Designing a minibinder for a Saccharibacteria transcriptional repressor

The target is a transcriptional repressor from Candidatus Saccharibacteria, or possibly one domain of it. Its binding site combines a helical surface rich in charged side chains with neighboring strands and a loop that carries a tryptophan.

Target sequence: MNDTLRTLETILRKHQLHITKPRRTVFTALYDQPPCYVSELIRATTPSINRVSVYRTVELFERLGIVHVVPVGWKHKIELSDTFSKHHHHATCRQCGRVIDLPENHTLERLIASIAAEYHIHSPSHILEIQGICTRCAQTKKS

The binder has 92 residues and meets this site with strands, loops and a helix.

Starting sequence: MNIERRVDLPDGSSLLVRPDPDADDIIEVRWRPADGGPIVTGDVFFSESGNVSIRMDPVEVSDESNAIAADMIAAARDMHAEVRARLRRAAQ

Folding the sequences together gives this model.
Amino acid sequence: MNDTLRTLETILRKHQLHITKPRRTVFTALYDQPPCYVSELIRATTPSINRVSVYRTVELFERLGIVHVVPVGWKHKIELSDTFSKHHHHATCRQCGRVIDLPENHTLERLIASIAAEYHIHSPSHILEIQGICTRCAQTKKS
Amino acid sequence: MNIERRVDLPDGSSLLVRPDPDADDIIEVRWRPADGGPIVTGDVFFSESGNVSIRMDPVEVSDESNAIAADMIAAARDMHAEVRARLRRAAQ
Repeated sequence: MNDTLRTLETILRKHQLHITKPRRTVFTALYDQPPCYVSELIRATTPSINRVSVYRTVELFERLGIVHVVPVGWKHKIELSDTFSKHHHHATCRQCGRVIDLPENHTLERLIASIAAEYHIHSPSHILEIQGICTRCAQTKKS
Repeated sequence: MNIERRVDLPDGSSLLVRPDPDADDIIEVRWRPADGGPIVTGDVFFSESGNVSIRMDPVEVSDESNAIAADMIAAARDMHAEVRARLRRAAQ
């Protein structure tokens, strides 16, 4: 946490911003498990900050690359970029929106790093999202 | 600004939309199911980049809720345009 907050401060300062209560509160909620949809984020941060602050903070964080917003149907899943996470990867059910944490895979991380190096990508980052149908939804049978 | 609109949907449900009292980039939405089930409350947020996000609690993603979300976004967009138009007139 301490190193990640320092990194957050560095990114904000590059854009002539600083950590505020809404920015710290939203960041801390996203750092805790599990990854959040907006409604979960609002629920986790109320009454400390209001939902308007949550929406505007997420927009800022997306613009600055602090978070990624991944659509799942009409819902938007919000996750910290890999700069701030231990490269946690997720699978998401297209039908119910359930999020499944995937384990760390060092072989995958080495492969991604090697590809970035081969193509001369400096300071690489990546996202990995597997979307499909979870076991519960698959067992319900389509209608 | 106290404007509110009702939109009746083909499935017999309805939407009630109004601007958030404190934010001109959020439209509050209430969805009344046709079957008399509980009213669902939500928001539509219009970002500066032009992206749109929607919240409906406690609604799960489904083909039905995707269709409702599309209708919510359309109704909220019309209300948001009206809010912006009124703010421009007030600023002149």

All structures and outcomes here are computational predictions, with no experimental test behind them. Each variant is compared with the parent sequence, meaning the best design up to that point.

1. What does tyrosine in place of Ser53 do? Prediction: binding is improved, and this variant becomes the parent sequence. On the binder's fifth strand, serine only grazes target His76, whereas tyrosine rests against target Val38, Val69 and His76. Binder Ser49 and Asn51 also gain hydrogen bonds to target Glu62, so both nonpolar and polar contacts may contribute.

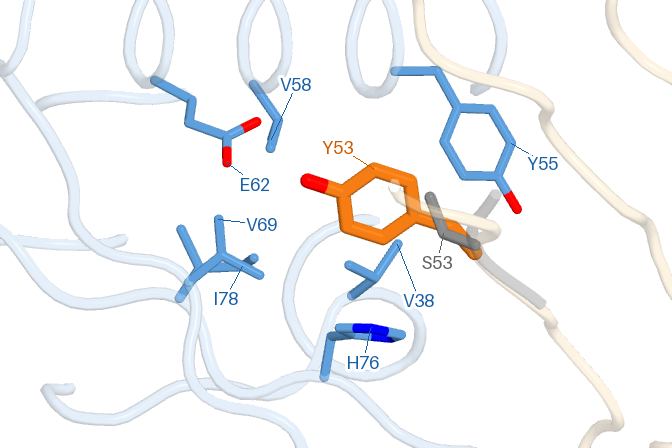
Tyrosine (orange) in place of Ser53 (gray), with target residues including Val38, Val69 and His76 in blue. Only one of the repeated predictions is pictured each time, with dashes for its possible hydrogen bonds; the text follows the consensus of the predictions, so the two can differ.

2. How does threonine in place of Tyr53 compare? Prediction: binding is essentially unchanged, so tyrosine stays. Threonine trades the ring's contacts for one with target Tyr55, and the new bonds to target Glu62 give way to other contacts. A large ring seems optional here, perhaps because a smaller side chain can find different packing.

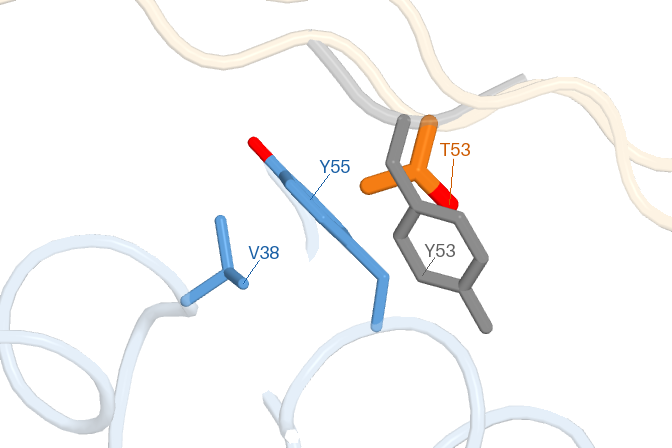
Threonine in place of Tyr53 near target Val38 and Tyr55, with the old binder laid onto the new pose.

3. What about arginine in place of Ala23? Prediction: the variant is a poorer predicted binder. This loop alanine sits at the fringe of target Val52 and Arg56. Arginine makes fuller contact with the valine but brings two positive charges together, which probably outweighs the gain.

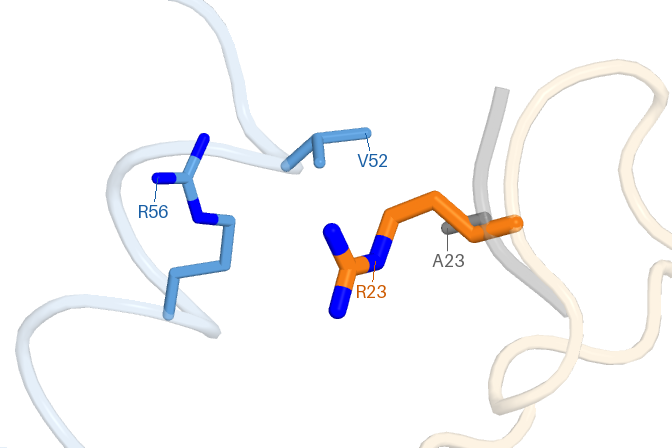
Arginine in place of Ala23, beside target Val52 and Arg56.

4. What follows from threonine in place of Ser49? Prediction: this is a better predicted binder, and the change is carried forward. The loop residue keeps its hydrogen bond to target Glu62 and, with an extra methyl group, now packs against it too. Binder Glu48 gains a salt bridge to target Arg63, and binder Tyr53 a hydrogen bond to target Glu62, suggesting a closer local fit.

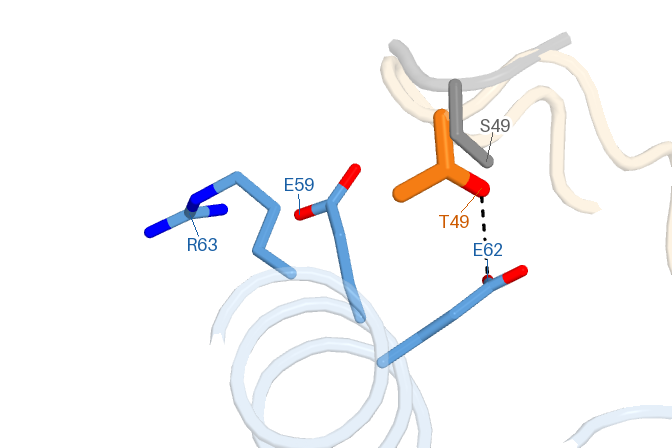
Threonine in place of Ser49 near target Glu59, Glu62 and Arg63, with the old binder laid onto the new pose.

5. How does asparagine in place of Arg55 fare? Prediction: binding is reduced. Both side chains reach from the fifth strand to target Ser39, and asparagine removes a positive charge near target Arg51. However, binder Glu28 loses its salt bridge to that arginine, and binder Asp43 its hydrogen bond to target Tyr55. These losses may exceed the relief from repulsion.

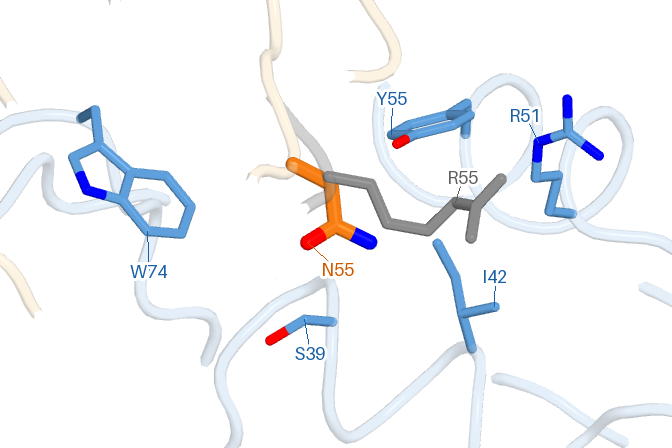
Asparagine in place of binder Arg55, near target Ser39, Arg51 and Tyr55.

6. What happens with glycine in place of Ser47? Prediction: the result is a poorer predicted binder. Serine, on the fourth strand, hydrogen-bonds to target Glu59, which glycine hardly reaches. The missing hydroxyl and a more flexible backbone may cost more in this setting than the contacts gained elsewhere return.

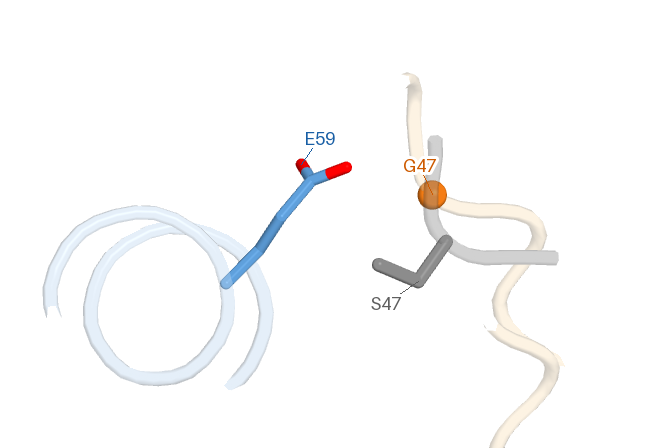
Glycine in place of Ser47, beside target Glu59.

7. What comes of combining arginine in place of Asp25, alanine in place of Asp43, leucine in place of Asp57 and aspartate in place of Glu60? Prediction: binding is greatly reduced. In the parent sequence, binder Asp25, Asp43 and Glu60 form salt bridges with target Arg56, Arg51 and Lys75 respectively, while binder Asp57 hydrogen-bonds to target Ser39. Removing acids that face a basic surface is a plausible cause, but the variant cannot be placed reliably on the target, and no single change can be blamed.

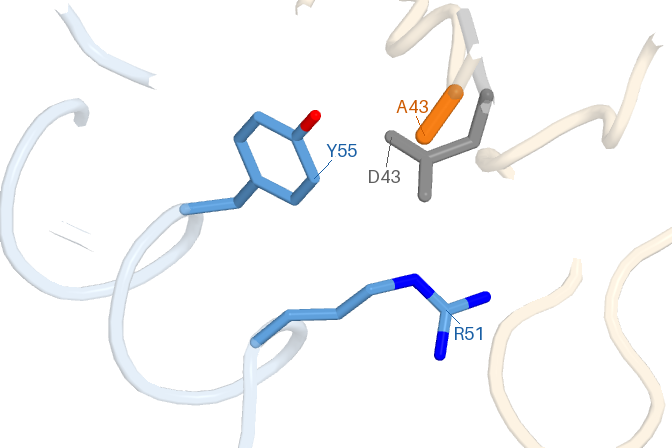
Alanine in place of Asp43 near target Arg51 and Tyr55, with the variant laid onto the earlier design's pose.

8. What is the effect of methionine in place of Asn66? Prediction: this is a far poorer predicted binder. From the binder's helix, asparagine hydrogen-bonds to the backbone of target Trp74. Methionine is longer and has no amide to make that bond, a likely explanation, although the modelled complex is too uncertain to show its contacts.

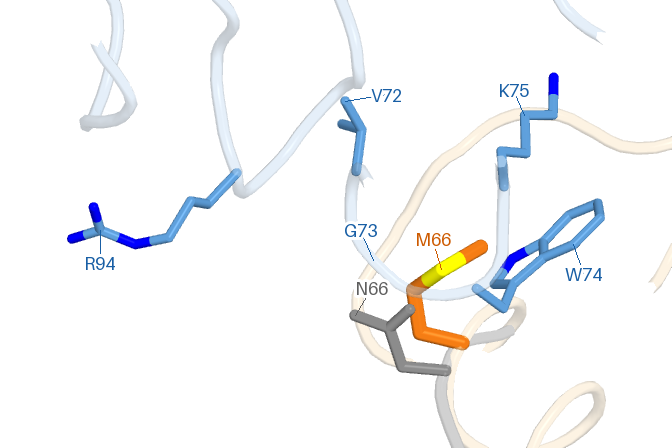
Methionine in place of Asn66 near target Gly73, Trp74 and Lys75, with the variant laid onto the earlier design's pose.

9. And tyrosine in place of Val61? Prediction: binding is reduced. The loop valine nestles against target Trp74 and Lys75, while tyrosine keeps the lysine and swaps the tryptophan for target Tyr37. Binder Ser65 loses its hydrogen bond to the tryptophan and binder Glu60 its salt bridge, so the ring may be too bulky for this arrangement.

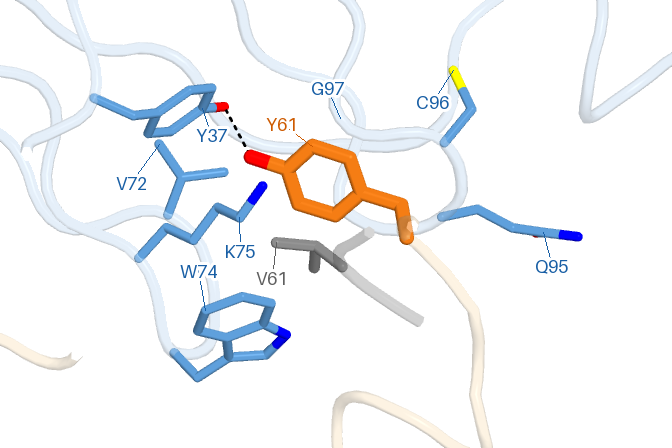
Tyrosine in place of Val61, near target Tyr37, Trp74 and Lys75.

10. What does asparagine in place of Asp63 do? Prediction: it gives a poorer predicted binder. This helix aspartate has no consistent target partner, and asparagine only brushes target Gln95. Elsewhere, binder Glu48 loses its salt bridge to target Arg63, but the local contacts do not explain the result.

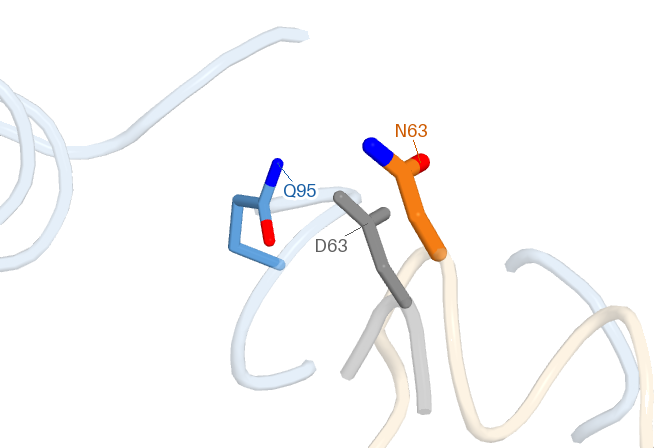
Asparagine in place of Asp63, beside target Gln95.

11. How does aspartate in place of Asn66 compare? Prediction: binding is reduced. Aspartate lies against target Trp74 but loses the hydrogen bond to its backbone, and binder Val59 and Val61 slip off that tryptophan. Aspartate resembles asparagine in shape yet, like methionine, lacks a side-chain hydrogen-bond donor, which suggests that the amide matters.

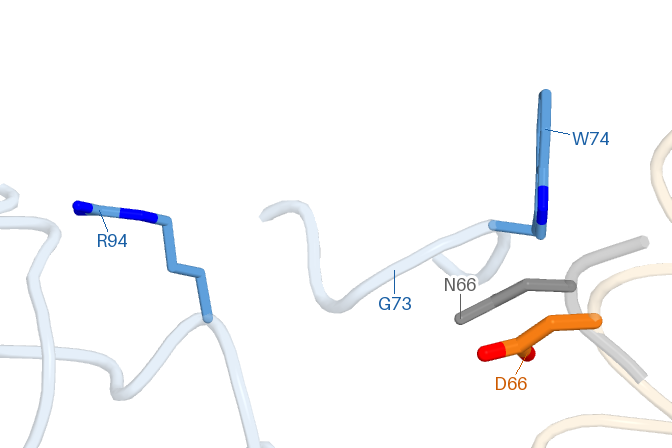
Aspartate in place of Asn66, near target Gly73, Trp74 and Arg94.

12. What about glutamine in place of Asp43, methionine in place of Tyr53, aspartate in place of Arg55 and proline in place of Asp57 together? Prediction: the combination is a poorer predicted binder. Glutamine replaces a salt bridge to target Arg51 with a hydrogen bond, and methionine preserves the nonpolar contacts but loses the bond to target Glu62. The new aspartate still touches target Ser39, while proline gives up a hydrogen bond to it. Weaker polar pairing may be responsible, though the four effects cannot be separated.

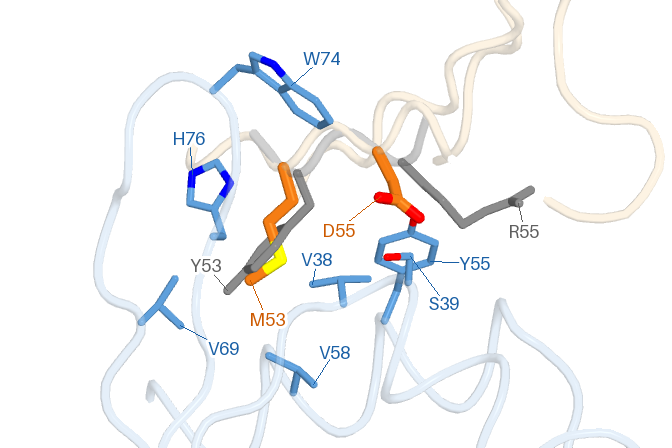
Methionine in place of Tyr53 and aspartate in place of Arg55, near target Ser39, Tyr55, Val58, Val69 and His76.

13. What happens with lysine in place of Thr49? Prediction: binding is sharply reduced. Lysine turns the hydrogen bond with target Glu62 into a salt bridge, while binder Glu48 loses its own bridge to target Arg63. That exchange hardly explains so large a drop, but a long, charged side chain may suit this loop less well than a small hydroxyl-bearing one.

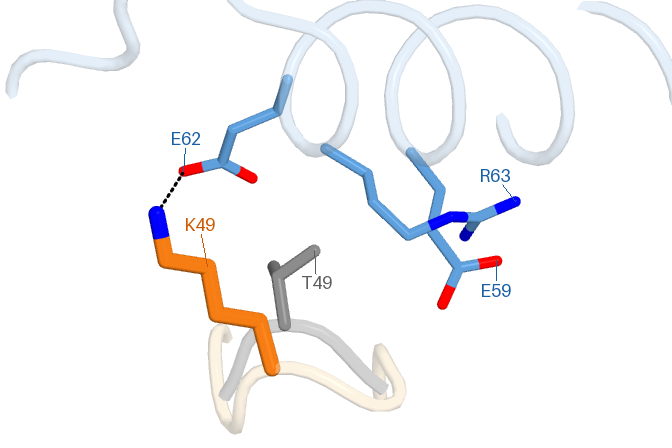
Lysine in place of Thr49, near target Glu59, Glu62 and Arg63.

14. How does tryptophan in place of Glu60 fare? Prediction: the variant is a much poorer predicted binder. The loop glutamate forms a salt bridge with target Lys75, which the new ring scarcely meets. Binder Val59 and Val61 also lose their packing in this region, so lost charge and added bulk may together unsettle the loop.

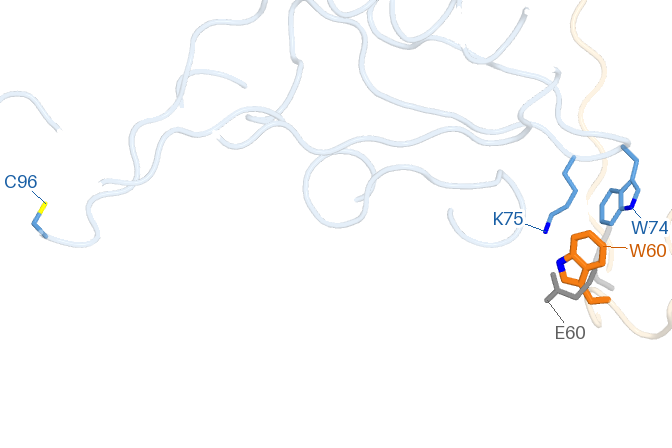
Tryptophan in place of Glu60, near target Trp74, Lys75 and Cys96.

15. What follows from valine in place of Ser65? Prediction: binding is about the same, and serine is retained. Valine keeps this helix position against target Trp74 but cannot hydrogen-bond to it. Binder Met56, Val59 and Val61 also leave that tryptophan. New contacts, from binder Ser47 to target Glu62 and binder Tyr53 to target Ile78, may compensate.

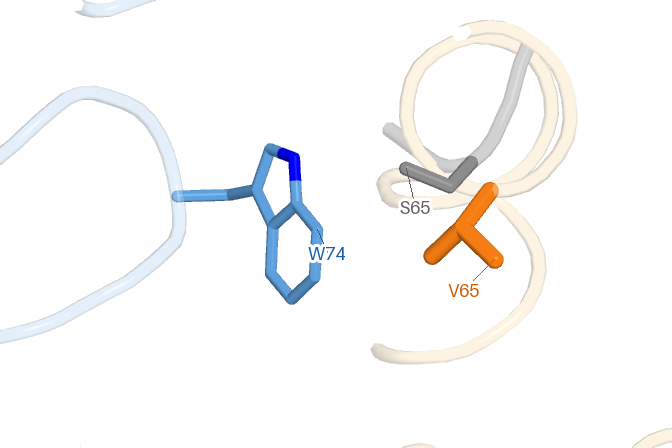
Valine in place of Ser65, beside target Trp74.

16. And histidine in place of Met56? Prediction: binding is reduced. The loop methionine lies against target Trp74, whereas histidine hydrogen-bonds to target Lys75. Binder Ile54 also shifts from the tryptophan to the lysine, and binder Glu60 loses its salt bridge. A flexible, nonpolar side chain seems the better match beside the target's ring.

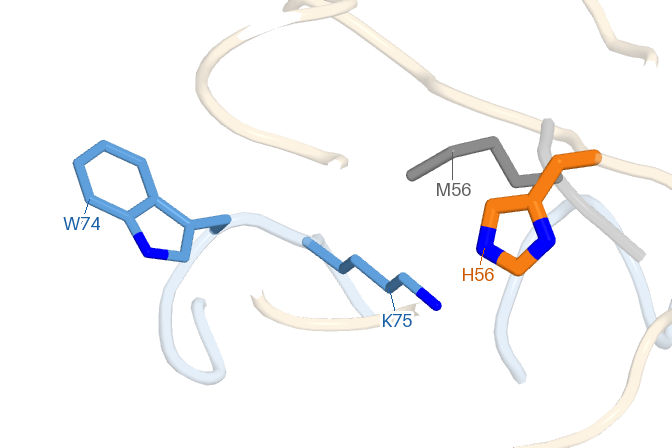
Histidine in place of Met56, near target Trp74 and Lys75.

17. What comes of combining valine in place of Glu28, glycine in place of Ser47, serine in place of Thr49 and asparagine in place of Arg55? Prediction: binding is improved, and all four changes enter the parent sequence. Valine, on the third strand, gives up a salt bridge to target Arg51. Asparagine removes a like charge near that arginine and now packs against and hydrogen-bonds to target Tyr55. Glycine loses its bond to target Glu59, but binder Ser49 engages that residue through both backbone and side chain. Glycine and asparagine each reduce predicted binding alone, and serine trails threonine in variant 4, so the changes may depend on one another. Valine is never tried alone, leaving its share unknown.

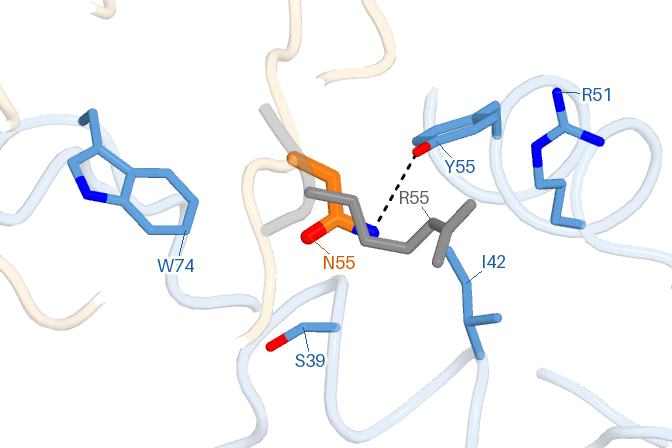
Asparagine in place of binder Arg55, with target Ser39, Ile42, Arg51, Tyr55 and Trp74.

18. What does phenylalanine in place of Asp43 do? Prediction: it yields a poorer predicted binder. From the fourth strand, aspartate forms a salt bridge with target Arg51 and a hydrogen bond with target Tyr55. Phenylalanine can make neither and only skims the arginine, while binder Phe45 loses contact with target Arg56 and Glu59. The position appears to suit a small acid.

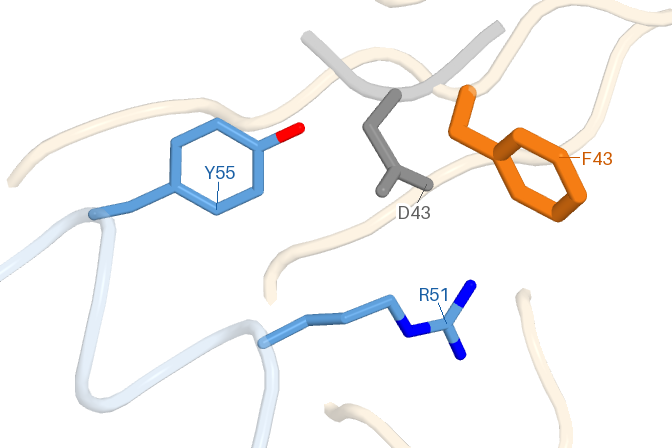
Phenylalanine in place of Asp43, near target Arg51 and Tyr55.

The best design overall is variant 17, a far better predicted binder than the start, with a confidently modelled interface. It differs from the start at binder Val28, Gly47, Tyr53 and Asn55, with position 49 back to serine.

Final sequence: MNIERRVDLPDGSSLLVRPDPDADDIIVVRWRPADGGPIVTGDVFFGESGNVYINMDPVEVSDESNAIAADMIAAARDMHAEVRARLRRAAQ

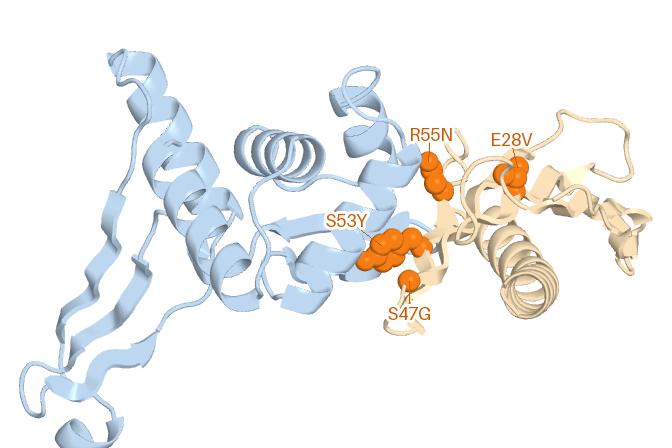
The whole final complex, with the target pale blue, the binder pale orange and side chains that differ from the start as orange spheres.

Along the target's helices, the predictions favor acids facing arginines. Binder Asp20 and Asp43 pair with target Arg51, and binder Asp25, Glu48 and Asp57 with target Arg56, Arg63 and Arg43 respectively. Of these acids, only Asp43 is tested by a single change. Nearby, nonpolar or aromatic side chains at binder Ile26, Phe45 and Tyr53 cover target Tyr55, though threonine does about as well at position 53 where it is tried. Binder position 49 suits serine or threonine, depending on its neighbors, and binder Gly47 and Asn55 are favored only in the combination with Val28 and Ser49.

Around target Trp74, the predictions favor nonpolar packing from binder Ile54, Met56, Val61 and Ala69, plus the amide of binder Asn66 bonding to the target's backbone. They argue against losing that amide, placing large rings at binder positions 43, 60 or 61, and adding positive charge at 23 or 49. They also disfavor histidine at binder position 56 and, for less clear reasons, asparagine at 63.